# Designing a minibinder against a URI domain endonuclease

The target was a putative endonuclease containing a URI domain.

Target sequence: MKFTILSSMHYLYIIYSEKLNRYYIGETPDLRIRLDQHNQHYFKKSFTKAANDWKFSLTYQCDNKTQALFLEKFIKRMKSKVFIEKIIGNPHILSEILKKM

Starting binder: DDEEEYEIIEAIFRAYALELAGEKQAKKMLKLFEKNFKEILEAYREDPNLSDEALFWKIMRIVAVEFVNLPDEDEDE

This is the structural model for those sequences.
Amino acid sequence: MKFTILSSMHYLYIIYSEKLNRYYIGETPDLRIRLDQHNQHYFKKSFTKAANDWKFSLTYQCDNKTQALFLEKFIKRMKSKVFIEKIIGNPHILSEILKKM
Amino acid sequence: DDEEEYEIIEAIFRAYALELAGEKQAKKMLKLFEKNFKEILEAYREDPNLSDEALFWKIMRIVAVEFVNLPDEDEDE
Repeated sequence: MKFTILSSMHYLYIIYSEKLNRYYIGETPDLRIRLDQHNQHYFKKSFTKAANDWKFSLTYQCDNKTQALFLEKFIKRMKSKVFIEKIIGNPHILSEILKKM
Repeated sequence: DDEEEYEIIEAIFRAYALELAGEKQAKKMLKLFEKNFKEILEAYREDPNLSDEALFWKIMRIVAVEFVNLPDEDEDE
């Protein structure tokens, strides 16, 4: 019974477009579907519709959706390409942000 | 003395905040640092041998919820 509600894997992801020279940060339960949605312009209000060459720069598996959402908000709130690039090079930073609160 | 500890801890926090996020976001992070200093000081004293980077993340975890909930498109103050 309890098992049916908890093991939904969720991912924080960072994608990059060489065309735009820009990163996008999001979360999703399904990395493949989400990447395809960006590249096929499913999200009409997102700047990601301006390119079709999005590729993952980082994927990070979280224990649940709450963790993935928190990381997404944190990274977006930092508003820093320097920080994004540090995370890509040192993904353990994400575990430091989530460390037992 | 809390004032001396405040200055030392703040200098470490400010340096990392500037490097990671730049001046505008670091300013907002420092306001949260000041608001939460009592809890930050207690956390610092629990682990006085932390590296500067580890201390930065310990402090950021204390203020992280407030930080992510700050308004997204703030004008300058």

Every structure and every effect on binding described here was predicted by computer rather than measured.

## 1. F67W

F67W ranked about level with the starting design, which remained the current lead. On binder helix 3, Phe67 had rested against the target's Phe74, Arg77 and Met78. Tryptophan kept these neighbours and added a hydrogen bond to the Phe74 backbone. Binder Ala21 and Trp57 lost some packing, however, which may have offset the gain.

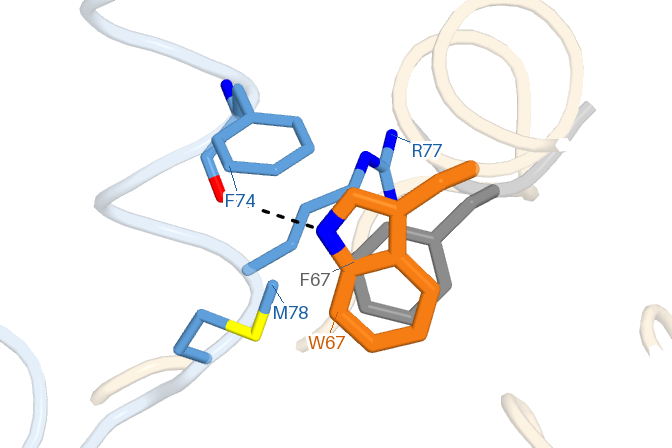
F67W, with the old side chain in gray, the new one in orange and target Phe74, Arg77 and Met78 in blue. In every panel, a dashed line is a polar contact in that particular model; the text follows the consensus of the predictions, so the two can differ.

## 2. W57I/F67E

W57I/F67E was a far poorer predicted binder. Binder Trp57, also on helix 3, had covered target Phe74, Phe83, Ile93, Glu96 and Ile97. This candidate could not be placed reliably on the target. Shrinking that side chain, putting a charge at the largely nonpolar site of position 67, or both could have been responsible.

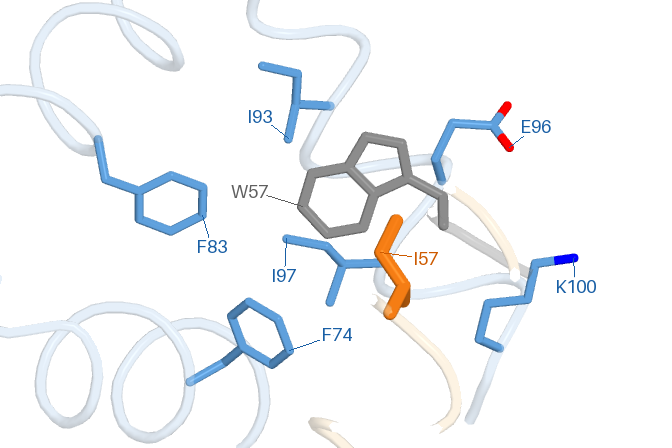
W57I with target Phe74, Phe83, Ile93, Glu96, Ile97 and Lys100.

## 3. R61G

R61G ranked higher and became the current lead. Arg61, on binder helix 3, had formed a salt bridge with target Glu96 but also sat near the positive Lys99. Glycine made little contact, while binder Glu39 gained a salt bridge to target Lys100. Relief from repulsion or crowding plausibly outweighed the loss of arginine's interactions.

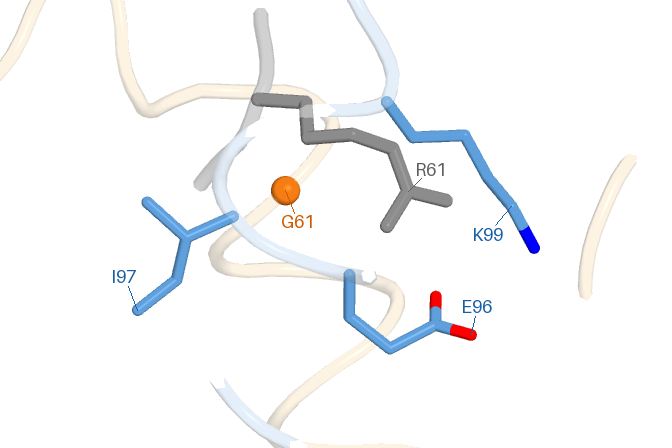
R61G with target Glu96, Ile97 and Lys99.

## 4. Q25G/V65E

Q25G/V65E left the ranking essentially unchanged and was set aside. On binder helix 2, glycine lost Gln25's hydrogen bond to the backbone of target Arg77. On helix 3, Glu65 lay against target Phe70 as valine had, suggesting that this contact tolerated quite different side chains.

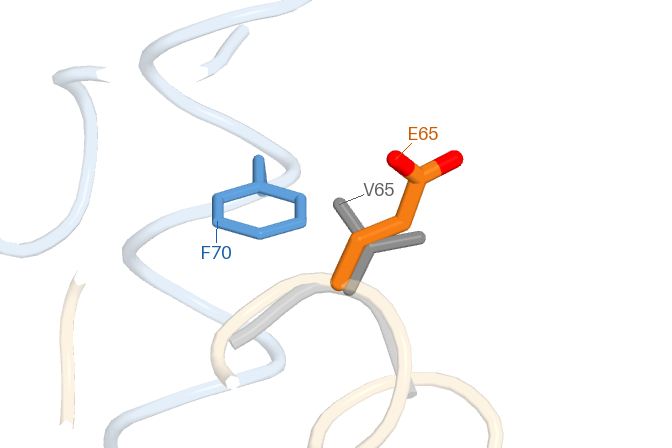
V65E beside target Phe70.

## 5. L20K/K28L

L20K/K28L ranked far below the current lead. On binder helix 1, Lys20 kept leucine's backbone hydrogen bond to target Ser80 but lost its contact with Val82. On helix 2, Leu28 removed a positive charge near target Arg77 and hardly reached that residue. Lysine at position 20 may have suited this lysine-rich part of the target poorly, but neither swap was tested alone.

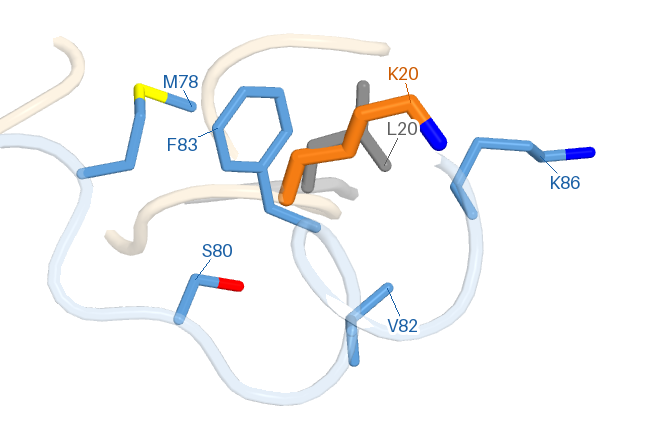
L20K with target Met78, Ser80, Val82, Phe83 and Lys86.

## 6. F67D

F67D alone made a much poorer predicted binder. The binder's phenylalanine had nestled among target Phe74, Arg77 and Met78, whereas aspartate yielded no dependable model of the complex. A short carboxylate is costly to bury and probably could not replace the ring's nonpolar surface, even with an arginine nearby.

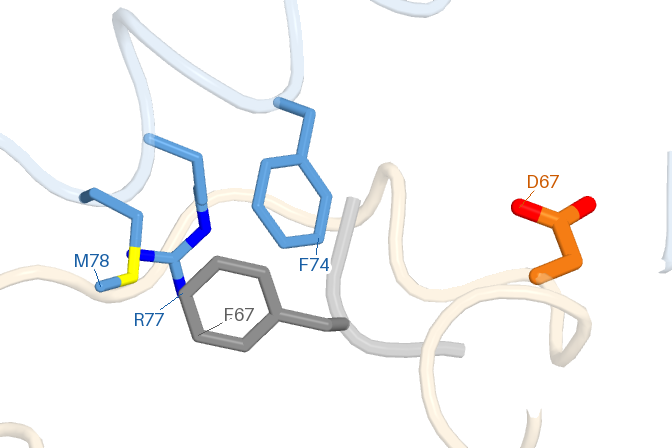
F67D laid onto the earlier design's pose, with target Phe74, Arg77 and Met78.

## 7. E39D/F67L

E39D/F67L ranked alongside the current lead without replacing it. On binder helix 2, the shorter Asp39 lost the salt bridge to target Lys100, while a new one joined binder Asp72 to target Lys79. Binder Leu67 still met target Phe74 and Met78, though not Arg77, so an aromatic ring appeared dispensable there.

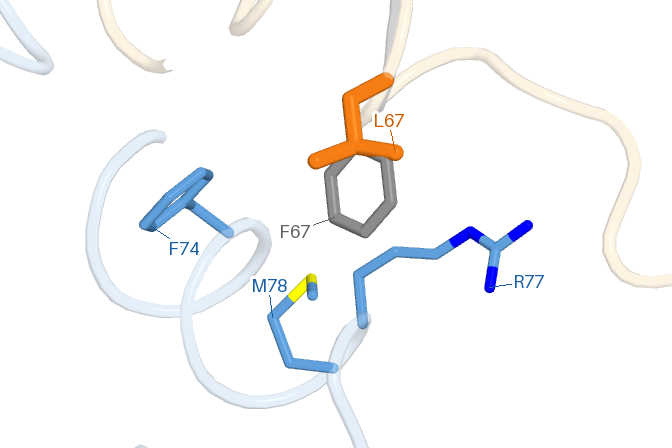
F67L with target Phe74, Arg77 and Met78.

## 8. W57L/F67W

With W57L/F67W, predicted binding stayed about the same, and the current lead stood. Binder Leu57 kept tryptophan's contact with target Ile93 but not with Phe83. Binder Trp67 again hydrogen-bonded to the backbone of target Phe74, and the binder's Leu20, Met29 and Phe56 gathered around target Met78. Gains and losses may have cancelled.

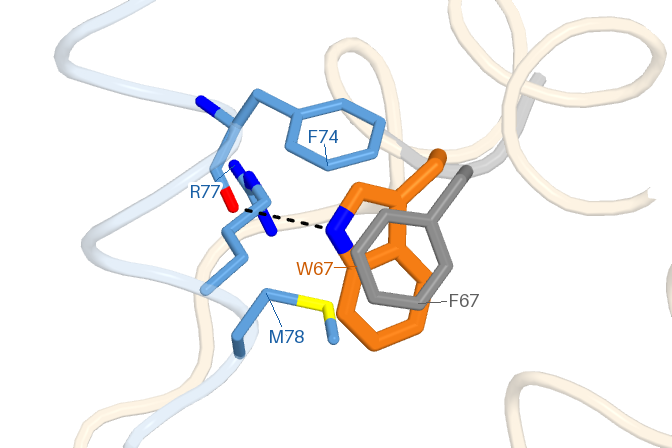
F67W beside target Phe74, Arg77 and Met78.

## 9. L20F/V65F

L20F/V65F was a comparable predicted binder and was not kept. Binder Phe20 preserved leucine's contacts with target Ser80 and Val82 and also reached Lys86. Binder Phe65 touched target Phe70, as valine had. Together, the larger rings offered no evident advantage.

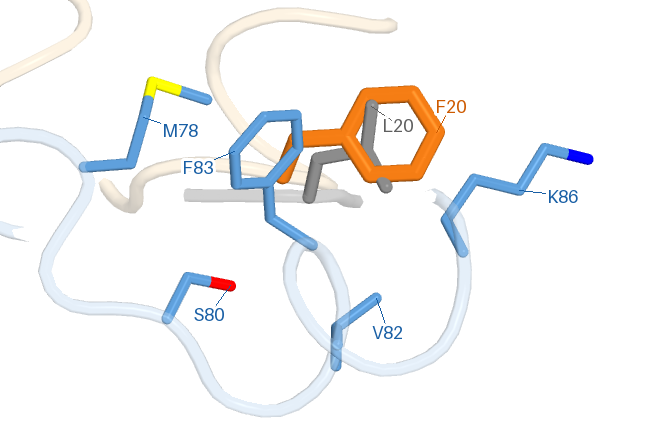
L20F with target Met78, Ser80, Val82, Phe83 and Lys86.

## 10. L20A/K28T

L20A/K28T also ranked about the same, leaving the current lead in place. Binder Ala20 touched target Lys86 instead of Val82 and retained the hydrogen bond to Ser80, which used the binder's backbone and so needed no large side chain. Binder Thr28 removed the like charge near target Arg77 and only grazed it.

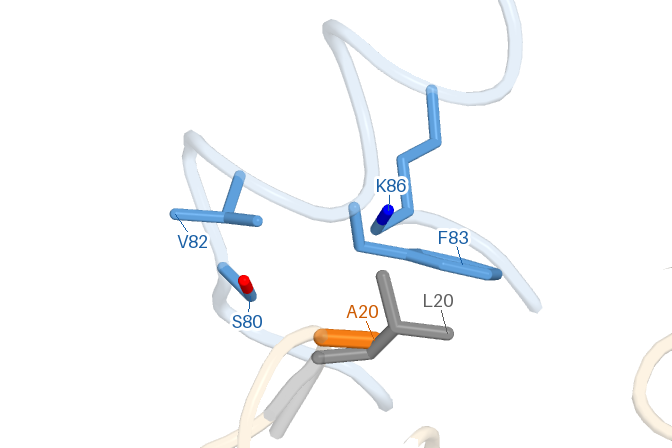
L20A with target Ser80, Val82, Phe83 and Lys86.

## 11. F67N/L70E

F67N/L70E ranked far lower. Binder Phe67 had been seated against target Phe74, Arg77 and Met78, while Leu70, in the binder's tail, had only brushed Arg77. The new arrangement was too uncertain to interpret. By analogy with F67D, a small polar residue at position 67 was the likelier cause, although L70E may have contributed.

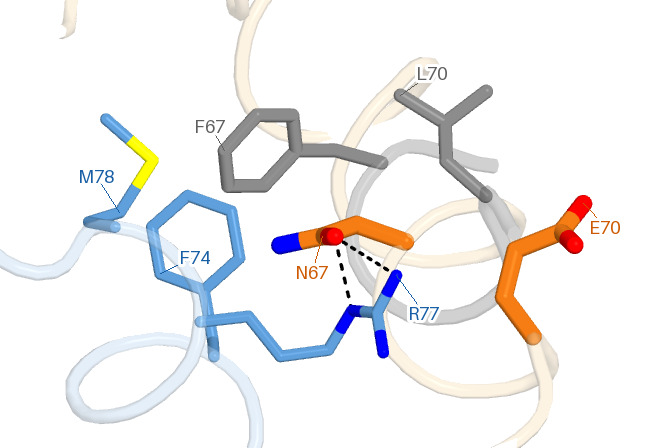
F67N/L70E with target Phe74, Arg77 and Met78.

## 12. E39R/E53K

The double charge reversal E39R/E53K gave a poorer predicted binder. Binder Glu39 had paired with target Lys100, and Glu53, on binder helix 3, with target Lys86. Neither replacement held a steady contact. Acidic partners probably suited these lysines better, though the cost of each swap could not be separated.

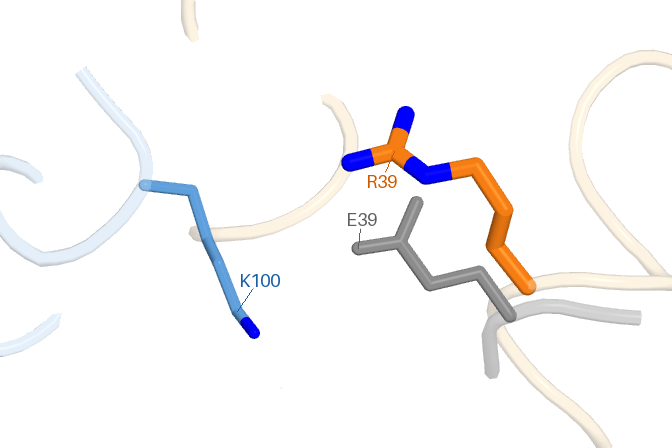
E39R with target Lys100.

## 13. L70F

L70F made no real difference to the ranking and was dropped. Where the binder's leucine had skimmed target Arg77, phenylalanine formed a hydrogen bond to it through its backbone. The ring itself found no steady packing partner, which may explain the lack of benefit.

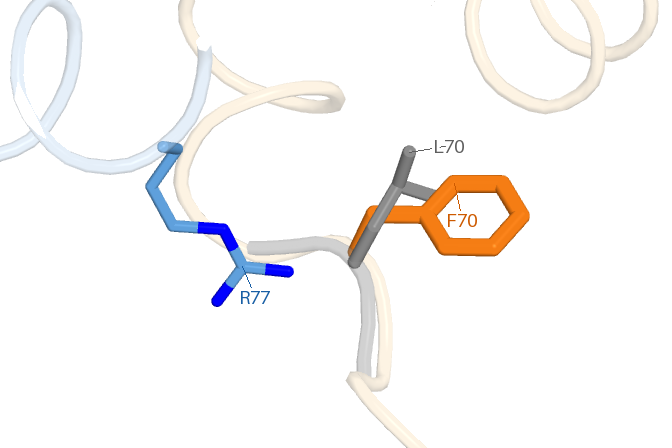
L70F beside target Arg77.

## 14. I9L/F67W

I9L/F67W roughly matched the current lead and was not adopted. Neither isoleucine nor leucine at position 9, on binder helix 1, engaged the target steadily. Binder Trp67 kept phenylalanine's packing and added its hydrogen bond to the backbone of target Phe74, again without a clear gain.

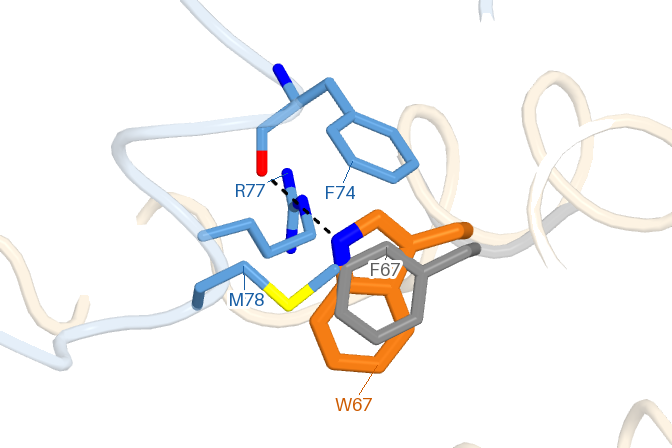
F67W among target Phe74, Arg77 and Met78.

## 15. E66D/F67W

E66D/F67W was a better predicted binder, and both swaps joined R61G in the current lead. Binder Trp67 lay against target Phe74, Arg77 and Met78, with the extra hydrogen bond that its indole NH allows. Binder position 66 had no steady target contact before or after. Because F67W had not helped in earlier candidates, the contacts did not explain why this pair did.

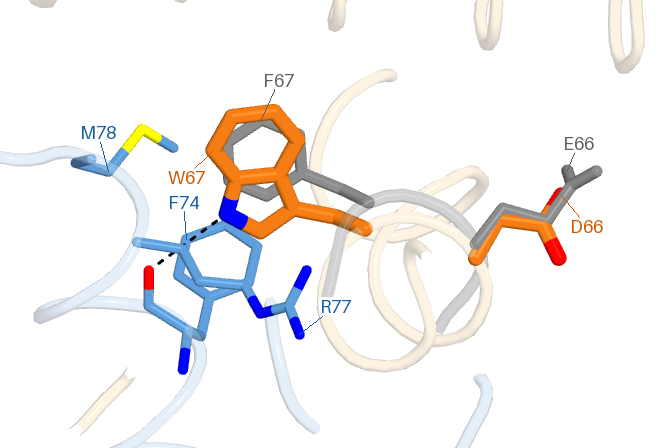
E66D/F67W with target Phe74, Arg77 and Met78.

## 16. L20F/E75P

L20F/E75P ranked about even with the current lead and was not carried forward. Binder Phe20 reproduced leucine's backbone hydrogen bond to target Ser80 and its contact with Lys86. Position 75, in the binder's tail, had no lasting contact as either glutamate or proline.

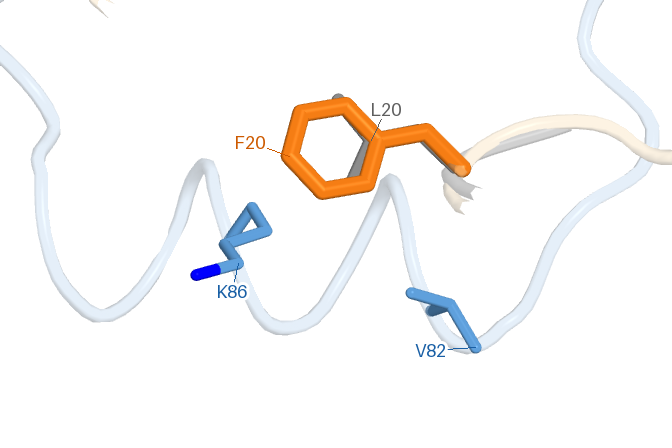
L20F with target Val82 and Lys86.

## 17. E73D/E75D

After E73D/E75D, the ranking held steady and the current lead was retained. Both swaps shortened acidic side chains in the binder's tail without changing their charge, and neither position engaged the target consistently before or after.

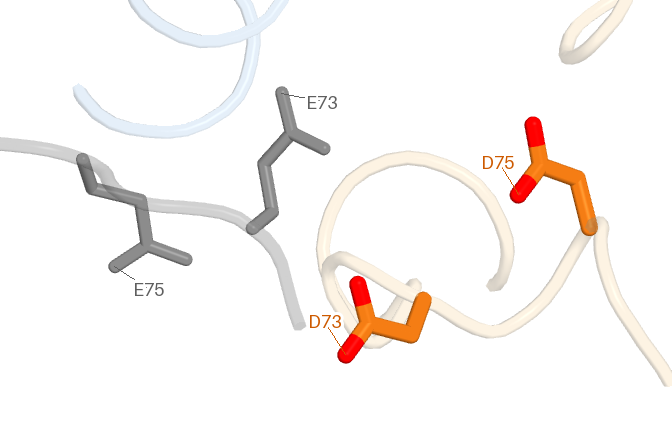
E73D/E75D, with the old binder laid onto the new pose and no target residue near enough to draw.

## 18. W57L/M60L

W57L/M60L ranked higher and became the current lead. On binder helix 3, Leu57 met target Ile93 and Glu96, where tryptophan had met Phe83 and Ile93. Binder Leu60 kept methionine's contact with target Phe74. Elsewhere, binder Leu20, Ala21 and Ala64 gained contacts with target Phe83, Met78 and Ile97, respectively. The leucines may have let the helices settle more snugly, but neither could be credited alone.

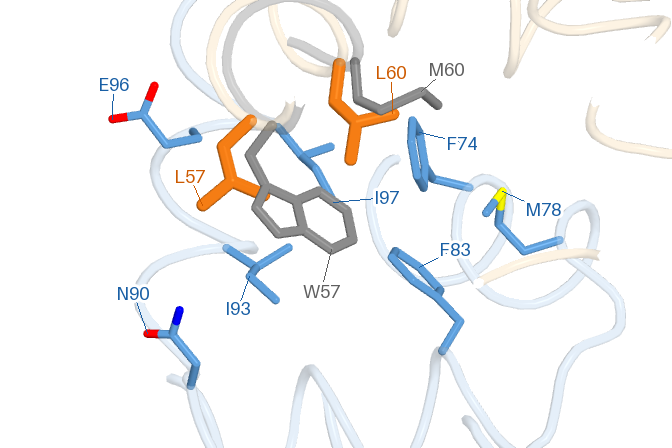
W57L/M60L with target Phe74, Met78, Phe83, Asn90, Ile93, Glu96 and Ile97.

## 19. L20Y/V65W

L20Y/V65W was a similar predicted binder to the current lead and was not kept. Binder Tyr20 retained leucine's contacts with target Ser80, Phe83 and Lys86 and added a backbone-to-backbone hydrogen bond with Phe83. Binder Trp65, like valine, rested on target Phe70. Extra bulk at these two positions again seemed to add little.

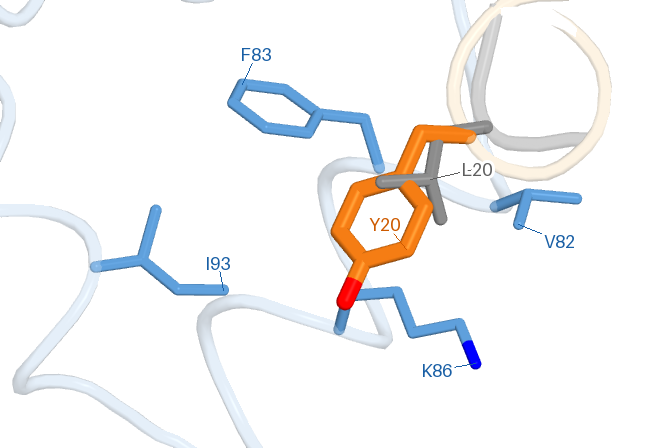
L20Y with target Val82, Phe83, Lys86 and Ile93.

## What this target wants from a binder

The best design overall was candidate 18, carrying W57L/M60L/R61G/E66D/F67W. It ranked far above the start, and its interface was predicted with confidence.

Final binder: DDEEEYEIIEAIFRAYALELAGEKQAKKMLKLFEKNFKEILEAYREDPNLSDEALFLKILGIVAVDWVNLPDEDEDE

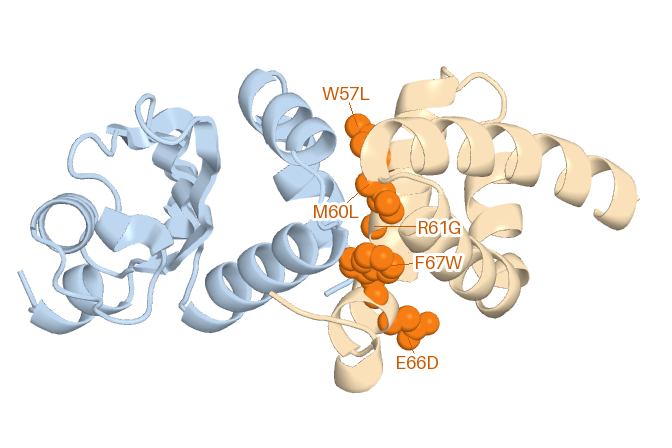
The final complex, with the target in pale blue, the binder in pale orange and the side chains changed from the start as orange spheres.

The predictions favored a nonpolar face on binder helix 3, with Leu57, Leu60, Ala64, Val65, Trp67 and Val68 covering target Phe70, Phe74, Met78, Ile93 and Ile97. The clearest preference was for a sizeable hydrophobic side chain at binder position 67. Phenylalanine, leucine and tryptophan all served, and tryptophan ranked higher only alongside Asp66. Leucines at 57 and 60 were favored as a pair, and glycine was preferred to arginine at 61.

Around this core, binder position 20 hydrogen-bonded to target Ser80 through its backbone and accepted uncharged residues from alanine to tyrosine. Binder position 65 tolerated acidic and aromatic side chains, and the swaps at 73 and 75 mattered little.

The predictions argued against small polar or acidic residues at binder position 67, against the L20K/K28L combination, and against reversing the charges of both Glu39 and Glu53, the binder glutamates that had paired with target lysines.